The target is trehalose 6-phosphate phosphatase from Hyphomicrobiales, an enzyme that removes phosphate to release trehalose. Its site combines a helix carrying E149, L152 and A153, a strand from R160 to L163, and a nearby patch around A202 and E209.

Target sequence: MRGVQKPPTLDLPAGQWALFLDIDGTLLEHASHPDAVFVSEELRGLLGNIEQRLGGALAFITGRSVSVADRLFHPLKLRVAGLYGLEHRLTPDGPVEVADAPADVAALADAIEAELGRNQVYIERKGPILAIHTRAAPHLLARATHLVEQALAQLPDGYRVILGNAGVELMPLEAAKGAAVRRFMTIPPFAGRRPVFLGDDAPDENGFEAINEAGGISIRIRPRGPTAAEYVLNDVSSAIGWLKANFETSPVP

The binder is a 121-residue nanobody, and every mutation below lies in its CDR3 loop. Numbering runs sequentially along each chain.

Starting binder: QVQLVESGGGLVQPGGSLRLSCAASGIDISENTIGWYRQAPGKQRELVARSSRDGSLNYADSVKGRFTISRDNDKSTVYLQMNSLKPEDTAVYYCNILFLNERYSELHSSWGQGTQVTVSS

Co-folded model of the target and the binder:
Amino acid sequence: MRGVQKPPTLDLPAGQWALFLDIDGTLLEHASHPDAVFVSEELRGLLGNIEQRLGGALAFITGRSVSVADRLFHPLKLRVAGLYGLEHRLTPDGPVEVADAPADVAALADAIEAELGRNQVYIERKGPILAIHTRAAPHLLARATHLVEQALAQLPDGYRVILGNAGVELMPLEAAKGAAVRRFMTIPPFAGRRPVFLGDDAPDENGFEAINEAGGISIRIRPRGPTAAEYVLNDVSSAIGWLKANFETSPVP
Amino acid sequence: QVQLVESGGGLVQPGGSLRLSCAASGIDISENTIGWYRQAPGKQRELVARSSRDGSLNYADSVKGRFTISRDNDKSTVYLQMNSLKPEDTAVYYCNILFLNERYSELHSSWGQGTQVTVSS
């Protein structure tokens, strides 16, 4: 039964795995505002150690921009797909590649902000991606969702809306965590390895699908309802513990 | 995969009627927002009529009282009954569906290729 069992202890040498990690809700607890999160030195150290043991086959797959991910984890710089894959940094010292977007959503963002009232929710404008964060004002989720649904009907083909528990996001179809994972899996050091993906929310479901198709290990954190992930863990602490057990302390091949 | 095919357009005299159909495949239309939009040459696409998933109906002011959107869920078909047609109703009419992919908690939009309506003496 998908989504009801704990992930196994991994039984292959570290060099045979590729690890993909969501950030918010997976490595860091959610906060009422996206800027109100903190990355401990212990977490930075853990991720640095894991990257080294994997020979570089570790990447973030995140809705945050590459620059924000770098700021949060500074001085650690990992490979990252930011903005759900609209930004890629394929090597730690490499350039950030940015995809073009089909439409400008700024006018839609302005209209939604006007309807909701300024400062009632946090409206995040991430280039072609519009995210409405309602964790600090949960009673506004349904209205925010309705406004974004109306916005979707006004856009040309090539957009979708991700319906979350504490927010809603409008984004191009090209902004897809599964596609980002597949891209990393075509290049060294990821290519040829068995992939693992940890994520916690609706945007990660696309990533779980890609992992399952590749015969990898998909793990949903703090599950709520159906998931494509094969395995579940209860919380961020459990996710960190599983990573330590399998990648920081496992035998070297 | 979701596909929409519009039909029922054509040439009609002012004051006449047409019934547009939008056949949907790959989706159960009963729980989704569906709508008709139109685009005249050189103009932006505009809403004509929408039937929302919650059952509410919305019409453009220019068509209220003349046009009616409806559904036949058993045939997976959406209709636009157009009465008292005017030359300014001349346009390509498009069907649109907003549908939920429950597996991914994603809302998507899909469009038909359109059907021409021409109101002319």

All structures and outcomes here are computational predictions, not experimental measurements. Each round mutates the running best, initially the starting binder, and is compared with it.

Round 1. What do L98N and E106K do to binding?

Result: They are predicted to impair it severely. Binder L98 rests against target L152 and A153, while binder E106 lies along target I162 and forms a salt bridge with R160. The variant has no reliable pose. A polar group on a hydrophobic patch and a positive charge beside arginine could each be responsible.

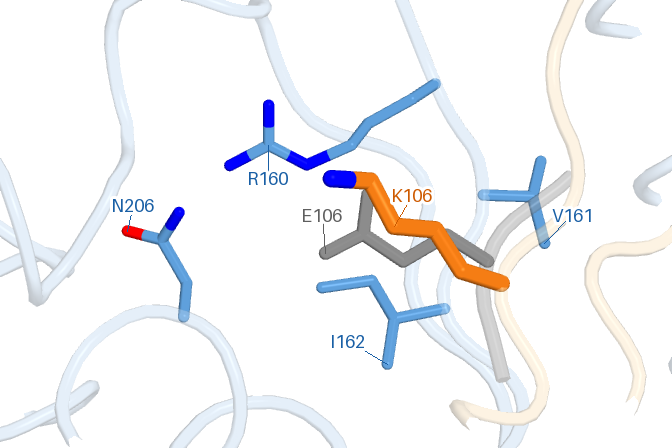
E106K is shown near target R160, V161 and I162, with the old side chain gray, the new one orange and target residues blue. Each close-up shows one of several predicted models, with close polar atoms joined by dashes; the text goes by what most predictions agree on, which may be fewer bonds.

Round 2. Do L98Y and E106R favour binding or disfavour it?

Result: They strongly disfavour it in the prediction, and the binder cannot be placed with confidence. Tyrosine may crowd the helix where leucine fits, while arginine would repel target R160. The two effects cannot be separated.

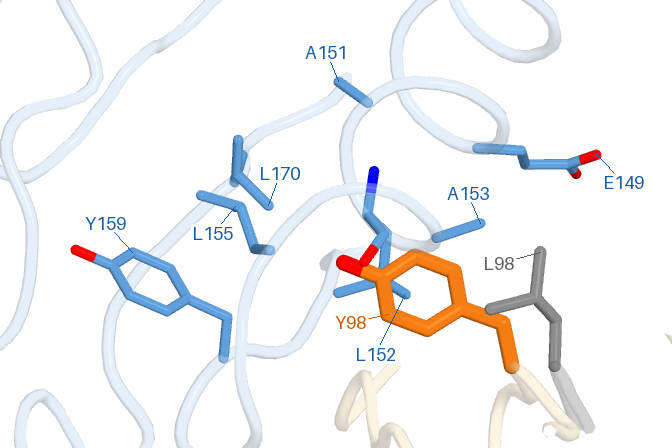
L98Y is overlaid on the earlier pose beside target E149, L152 and A153.

Round 3. How does the L107Y, S109D variant compare with the running best?

Result: Its predicted affinity falls far short. Binder L107 sits against target E149 and L152 and makes a backbone hydrogen bond with V161, and binder S109 also touches target L152. No dependable pose remains. The ring may be too bulky, or aspartate may be unsuited to a leucine neighbour.

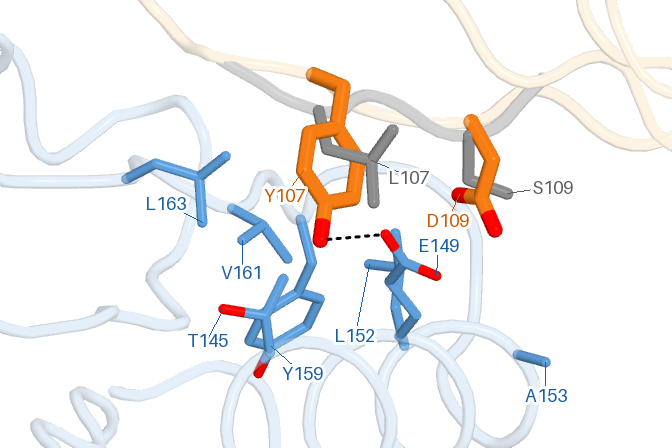
L107Y and S109D are shown with target E149, L152, V161 and L163.

Round 4. Do L98Y and S105D weaken binding?

Result: Yes, greatly, according to the prediction. Binder S105 touches target L163 and pairs with its backbone, but the variant's placement is uncertain. Aspartate would bring negative charge near target D201, D204 and E205, although L98Y could also account for the loss.

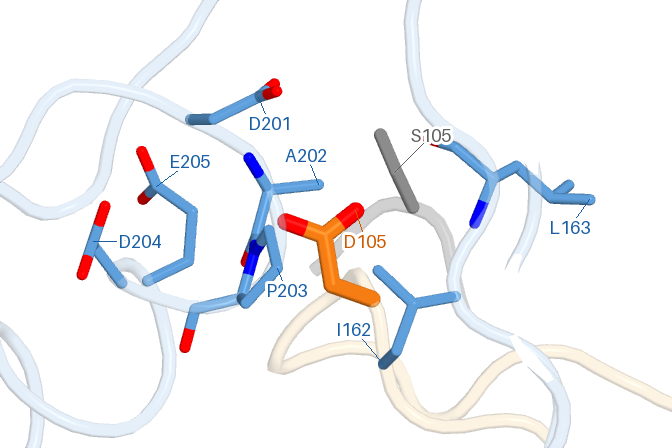
S105D is overlaid on the earlier pose near target L163, D201, A202, D204 and E205.

Round 5. Is the L107Y, H108I variant at least as good as the running best?

Result: No, it is predicted to fall far short, again without a trustworthy pose. The mutations replace the leucine between the target's helix and strand, and the histidine lying against target R160. Both variants with Y107 fare badly, which suggests limited room there, though neither tests it alone.

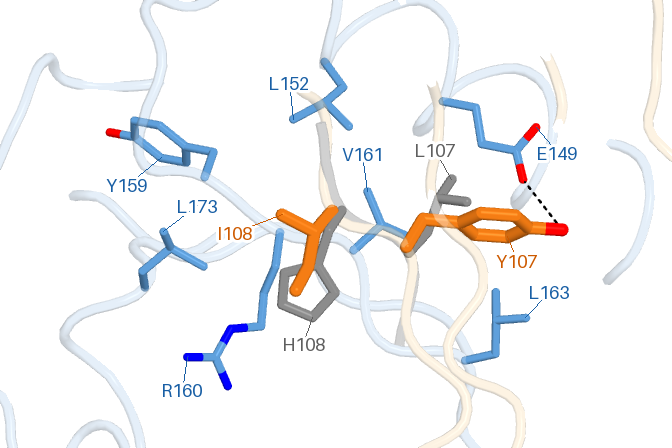
L107Y and H108I are shown with target E149, L152, R160 and V161.

Round 6. What does S105R do to binding?

Result: It enhances predicted binding and joins the running best. Arginine keeps serine's contact and backbone pairing with target L163, adds another hydrogen bond to that backbone, and reaches A202. Binder L98 also gains contact with target E149. A long side chain with a hydrogen-bonding tip seems to make fuller use of this space.

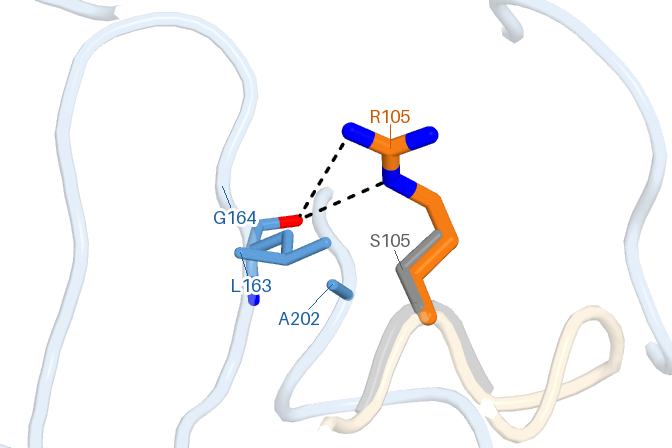
S105R is shown with target L163, G164 and A202.

Round 7. Does R105E favour binding or disfavour it?

Result: It disfavours modelled binding, so R105 stays. The pose shifts, and glutamate gives up target L163 and A202 for a salt bridge with R64, close to the like-charged E124. Binder L98 also loses target A153. The new bridge apparently cannot make up for leaving the strand.

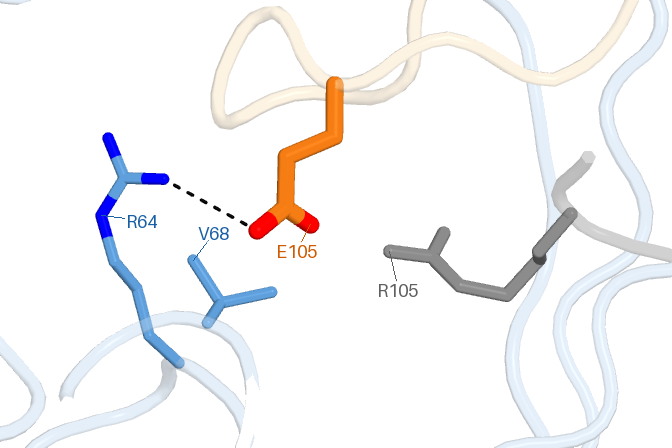
R105E is shown near target R64 and V68, with the old binder overlaid on the new pose.

Round 8. How does the Y104T, R105L variant compare with the running best?

Result: It falls short in predicted affinity. Binder Y104 lies against target N206 and E209, whereas threonine only grazes that area. Leucine at 105 keeps target A202 and the backbone pairing with L163, but loses the extra hydrogen bond and the packing against L163. Binder E106 also loses target I162. Either mutation could be loosening the loop.

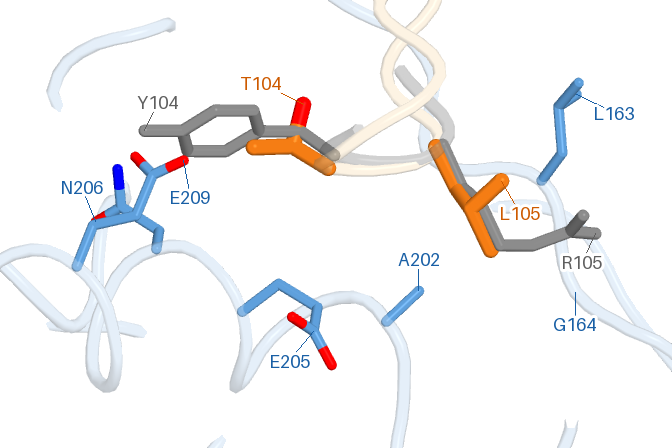
Y104T and R105L are shown with target L163, A202, N206 and E209.

Round 9. Does L100I weaken binding?

Result: No, predicted binding looks unaffected, and L100 stays. Leucine only brushes target L163, while isoleucine settles against it. The closer contact brings no evident gain, suggesting a peripheral position.

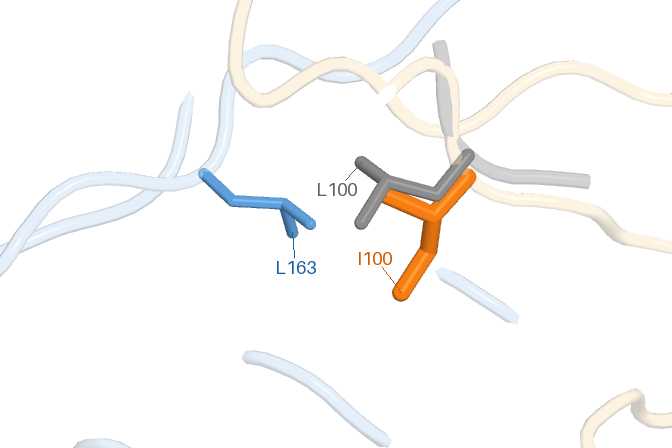
L100I is shown beside target L163.

Round 10. Is the E106M variant at least as good as the running best?

Result: No, its predicted binding is far poorer, and no convincing pose emerges. Methionine could in principle lie along target R160 and I162 as glutamate does, but it cannot form the salt bridge. This single mutation suggests that the negative charge matters, since even a neutral replacement is costly.

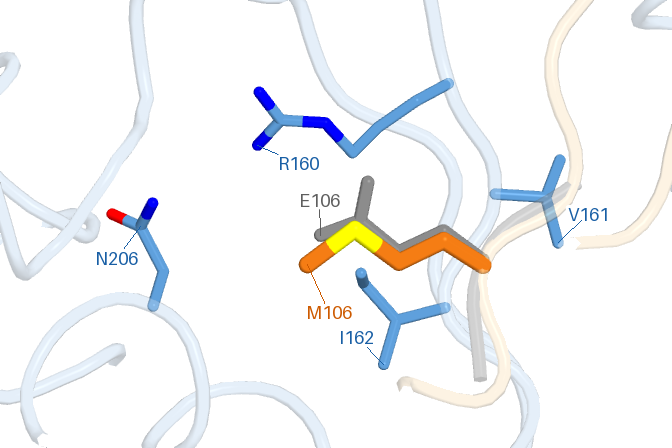
E106M is shown with target R160, V161, I162 and N206.

Round 11. What does Y104F do to binding?

Result: It leaves predicted binding about the same and is not kept. Phenylalanine retains tyrosine's contacts with target N206 and E209 and adds E205. The hydroxyl appears dispensable.

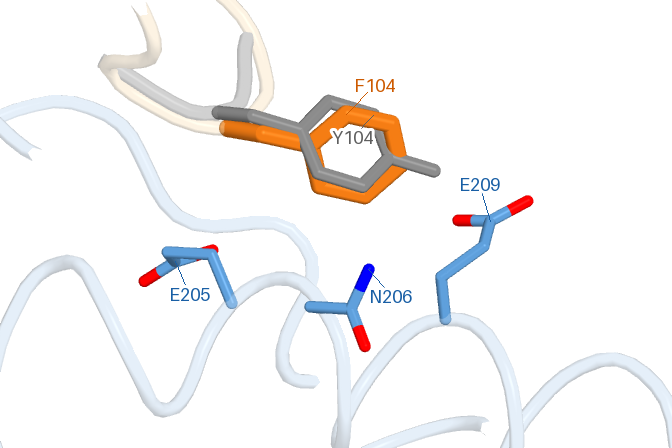
Y104F is shown with target E205, N206 and E209.

Round 12. Do N96L and Y104K favour binding or disfavour it?

Result: They favour it in the prediction, and both enter the running best. Binder N96 hardly reaches target A153, whereas leucine sits against it, although binder L98 loses that contact. Lysine at 104 gives up target N206 but forms a salt bridge with E209. Hydrophobic contact and charge pairing are both plausible gains, and neither is tested alone.

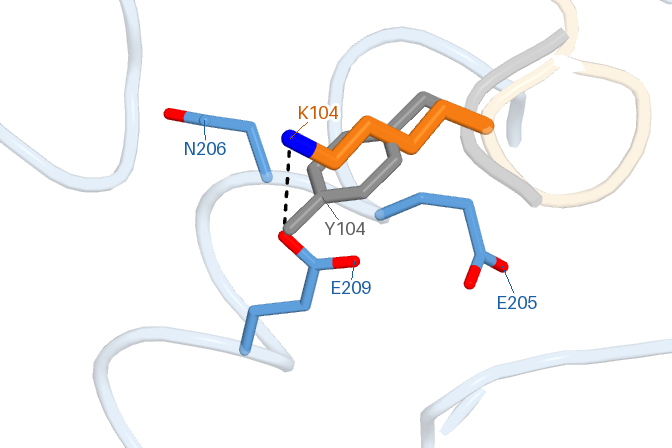
Y104K is shown with target E205, N206 and E209.

Round 13. How does the R105Y variant compare with the running best?

Result: It matches it closely in predicted affinity, so R105 remains. Tyrosine keeps target L163 and A202 and the backbone pairing, and it also touches E205. It trades the extra hydrogen bond to L163 for one to the backbone of target P226, while binder R103 loses its bridge to target E209. Reach and hydrogen bonding may matter more at 105 than positive charge.

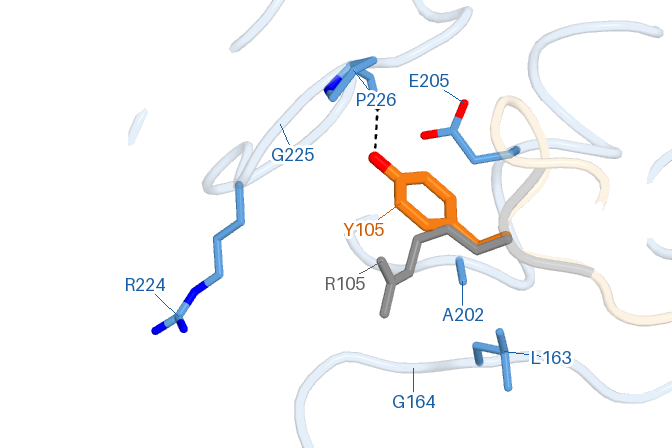
R105Y is shown with target L163, A202, E205 and P226.

Round 14. Does L107I weaken binding?

Result: No, it is predicted to strengthen it, and I107 is carried forward. Leucine nestles against target E149, L152 and V161, while isoleucine rests against E149 and L163. Both keep the backbone hydrogen bond with V161. Isoleucine's branching may suit the strand-like backbone here, though the contacts alone do not explain the gain.

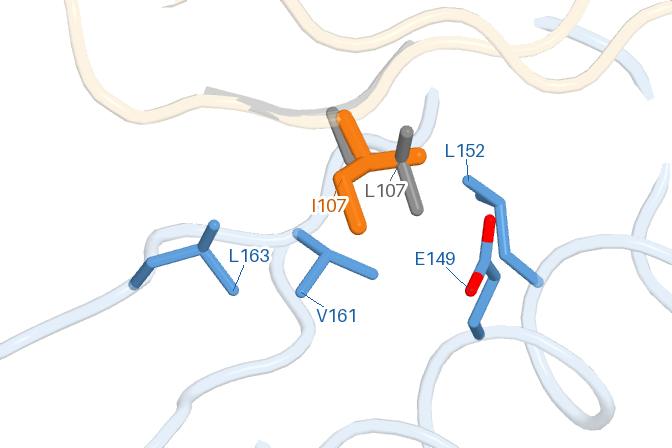
L107I is shown with target E149, L152, V161 and L163.

Round 15. Is the L98A, E106R variant at least as good as the running best?

Result: No, the prediction puts it far behind, with no credible pose. Alanine is probably too short to cover target E149, L152 and A153 as leucine does, and arginine reverses the charge facing target R160. Given round 10, losing E106 could be enough by itself.

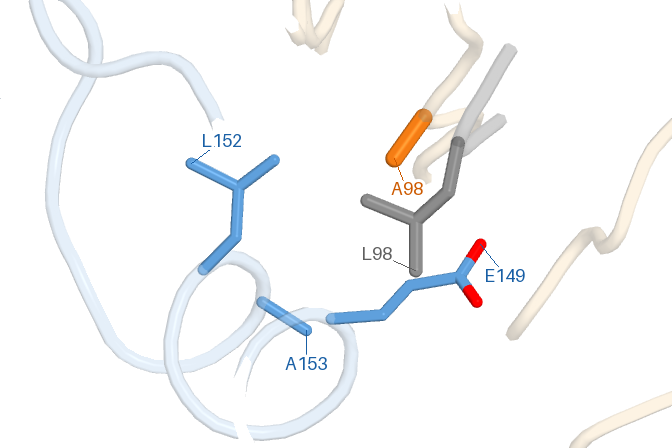
L98A is overlaid on the earlier pose beside target E149, L152 and A153.

Round 16. What do L100I and K104Y do to binding?

Result: Predicted binding is about unchanged, and neither is kept. Binder residue 100 goes from brushing target L163 to having no consistent contact. Tyrosine at 104 replaces the salt bridge with packing against target E205 and E209. This hints that N96L contributes to the gain in round 12, without isolating it.

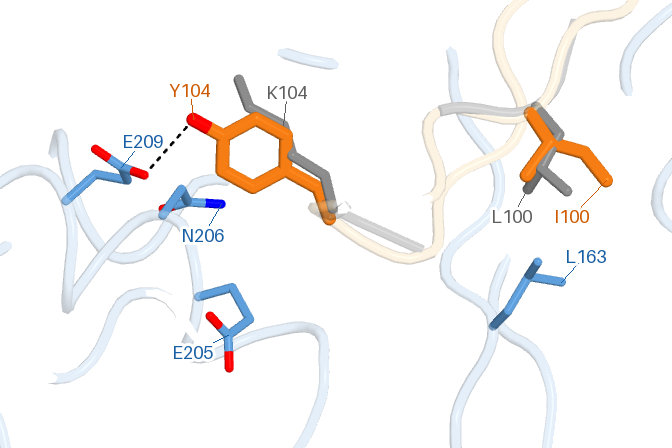
L100I and K104Y are shown with target L163, E205, N206 and E209.

The overall best is the round 14 design, carrying N96L, Y104K, S105R and L107I. It is predicted to bind far better than the starting binder, with moderate confidence in its modelled interface.

Final binder: QVQLVESGGGLVQPGGSLRLSCAASGIDISENTIGWYRQAPGKQRELVARSSRDGSLNYADSVKGRFTISRDNDKSTVYLQMNSLKPEDTAVYYCLILFLNERKREIHSSWGQGTQVTVSS

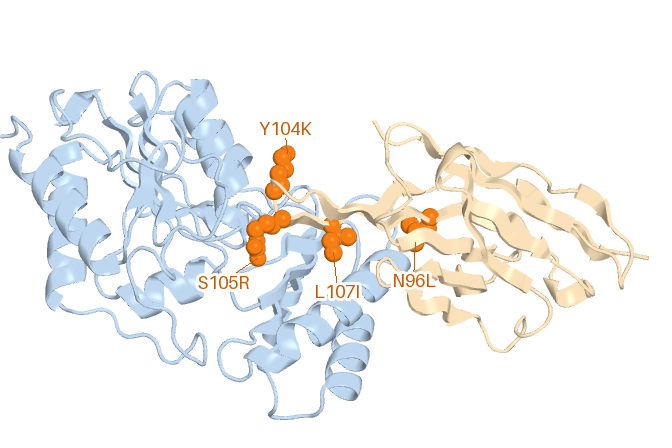
The final complex is shown with the target pale blue, the binder pale orange and the side chains that differ from the start as orange spheres.

The predictions favour a CDR3 that pairs with the target's strand, joining the backbones of binder 105 and 107 to target L163 and V161. The clearest side-chain preference is for glutamate at 106, facing target R160. Position 105 suits a long hydrogen-bond donor such as arginine or tyrosine, and 107 prefers isoleucine to leucine.

Against the helix, the best model has leucines at 96 and 98, with binder R53 bridging to target E149. Binder R103 and K104 pair with target E209, although 104 also accepts an aromatic ring, and 100 takes leucine or isoleucine.

The predictions argue against a neutral or positive residue at 106 and an acidic one at 105. Replacing L98 or putting tyrosine at 107 also looks risky, though that evidence comes only from paired mutations.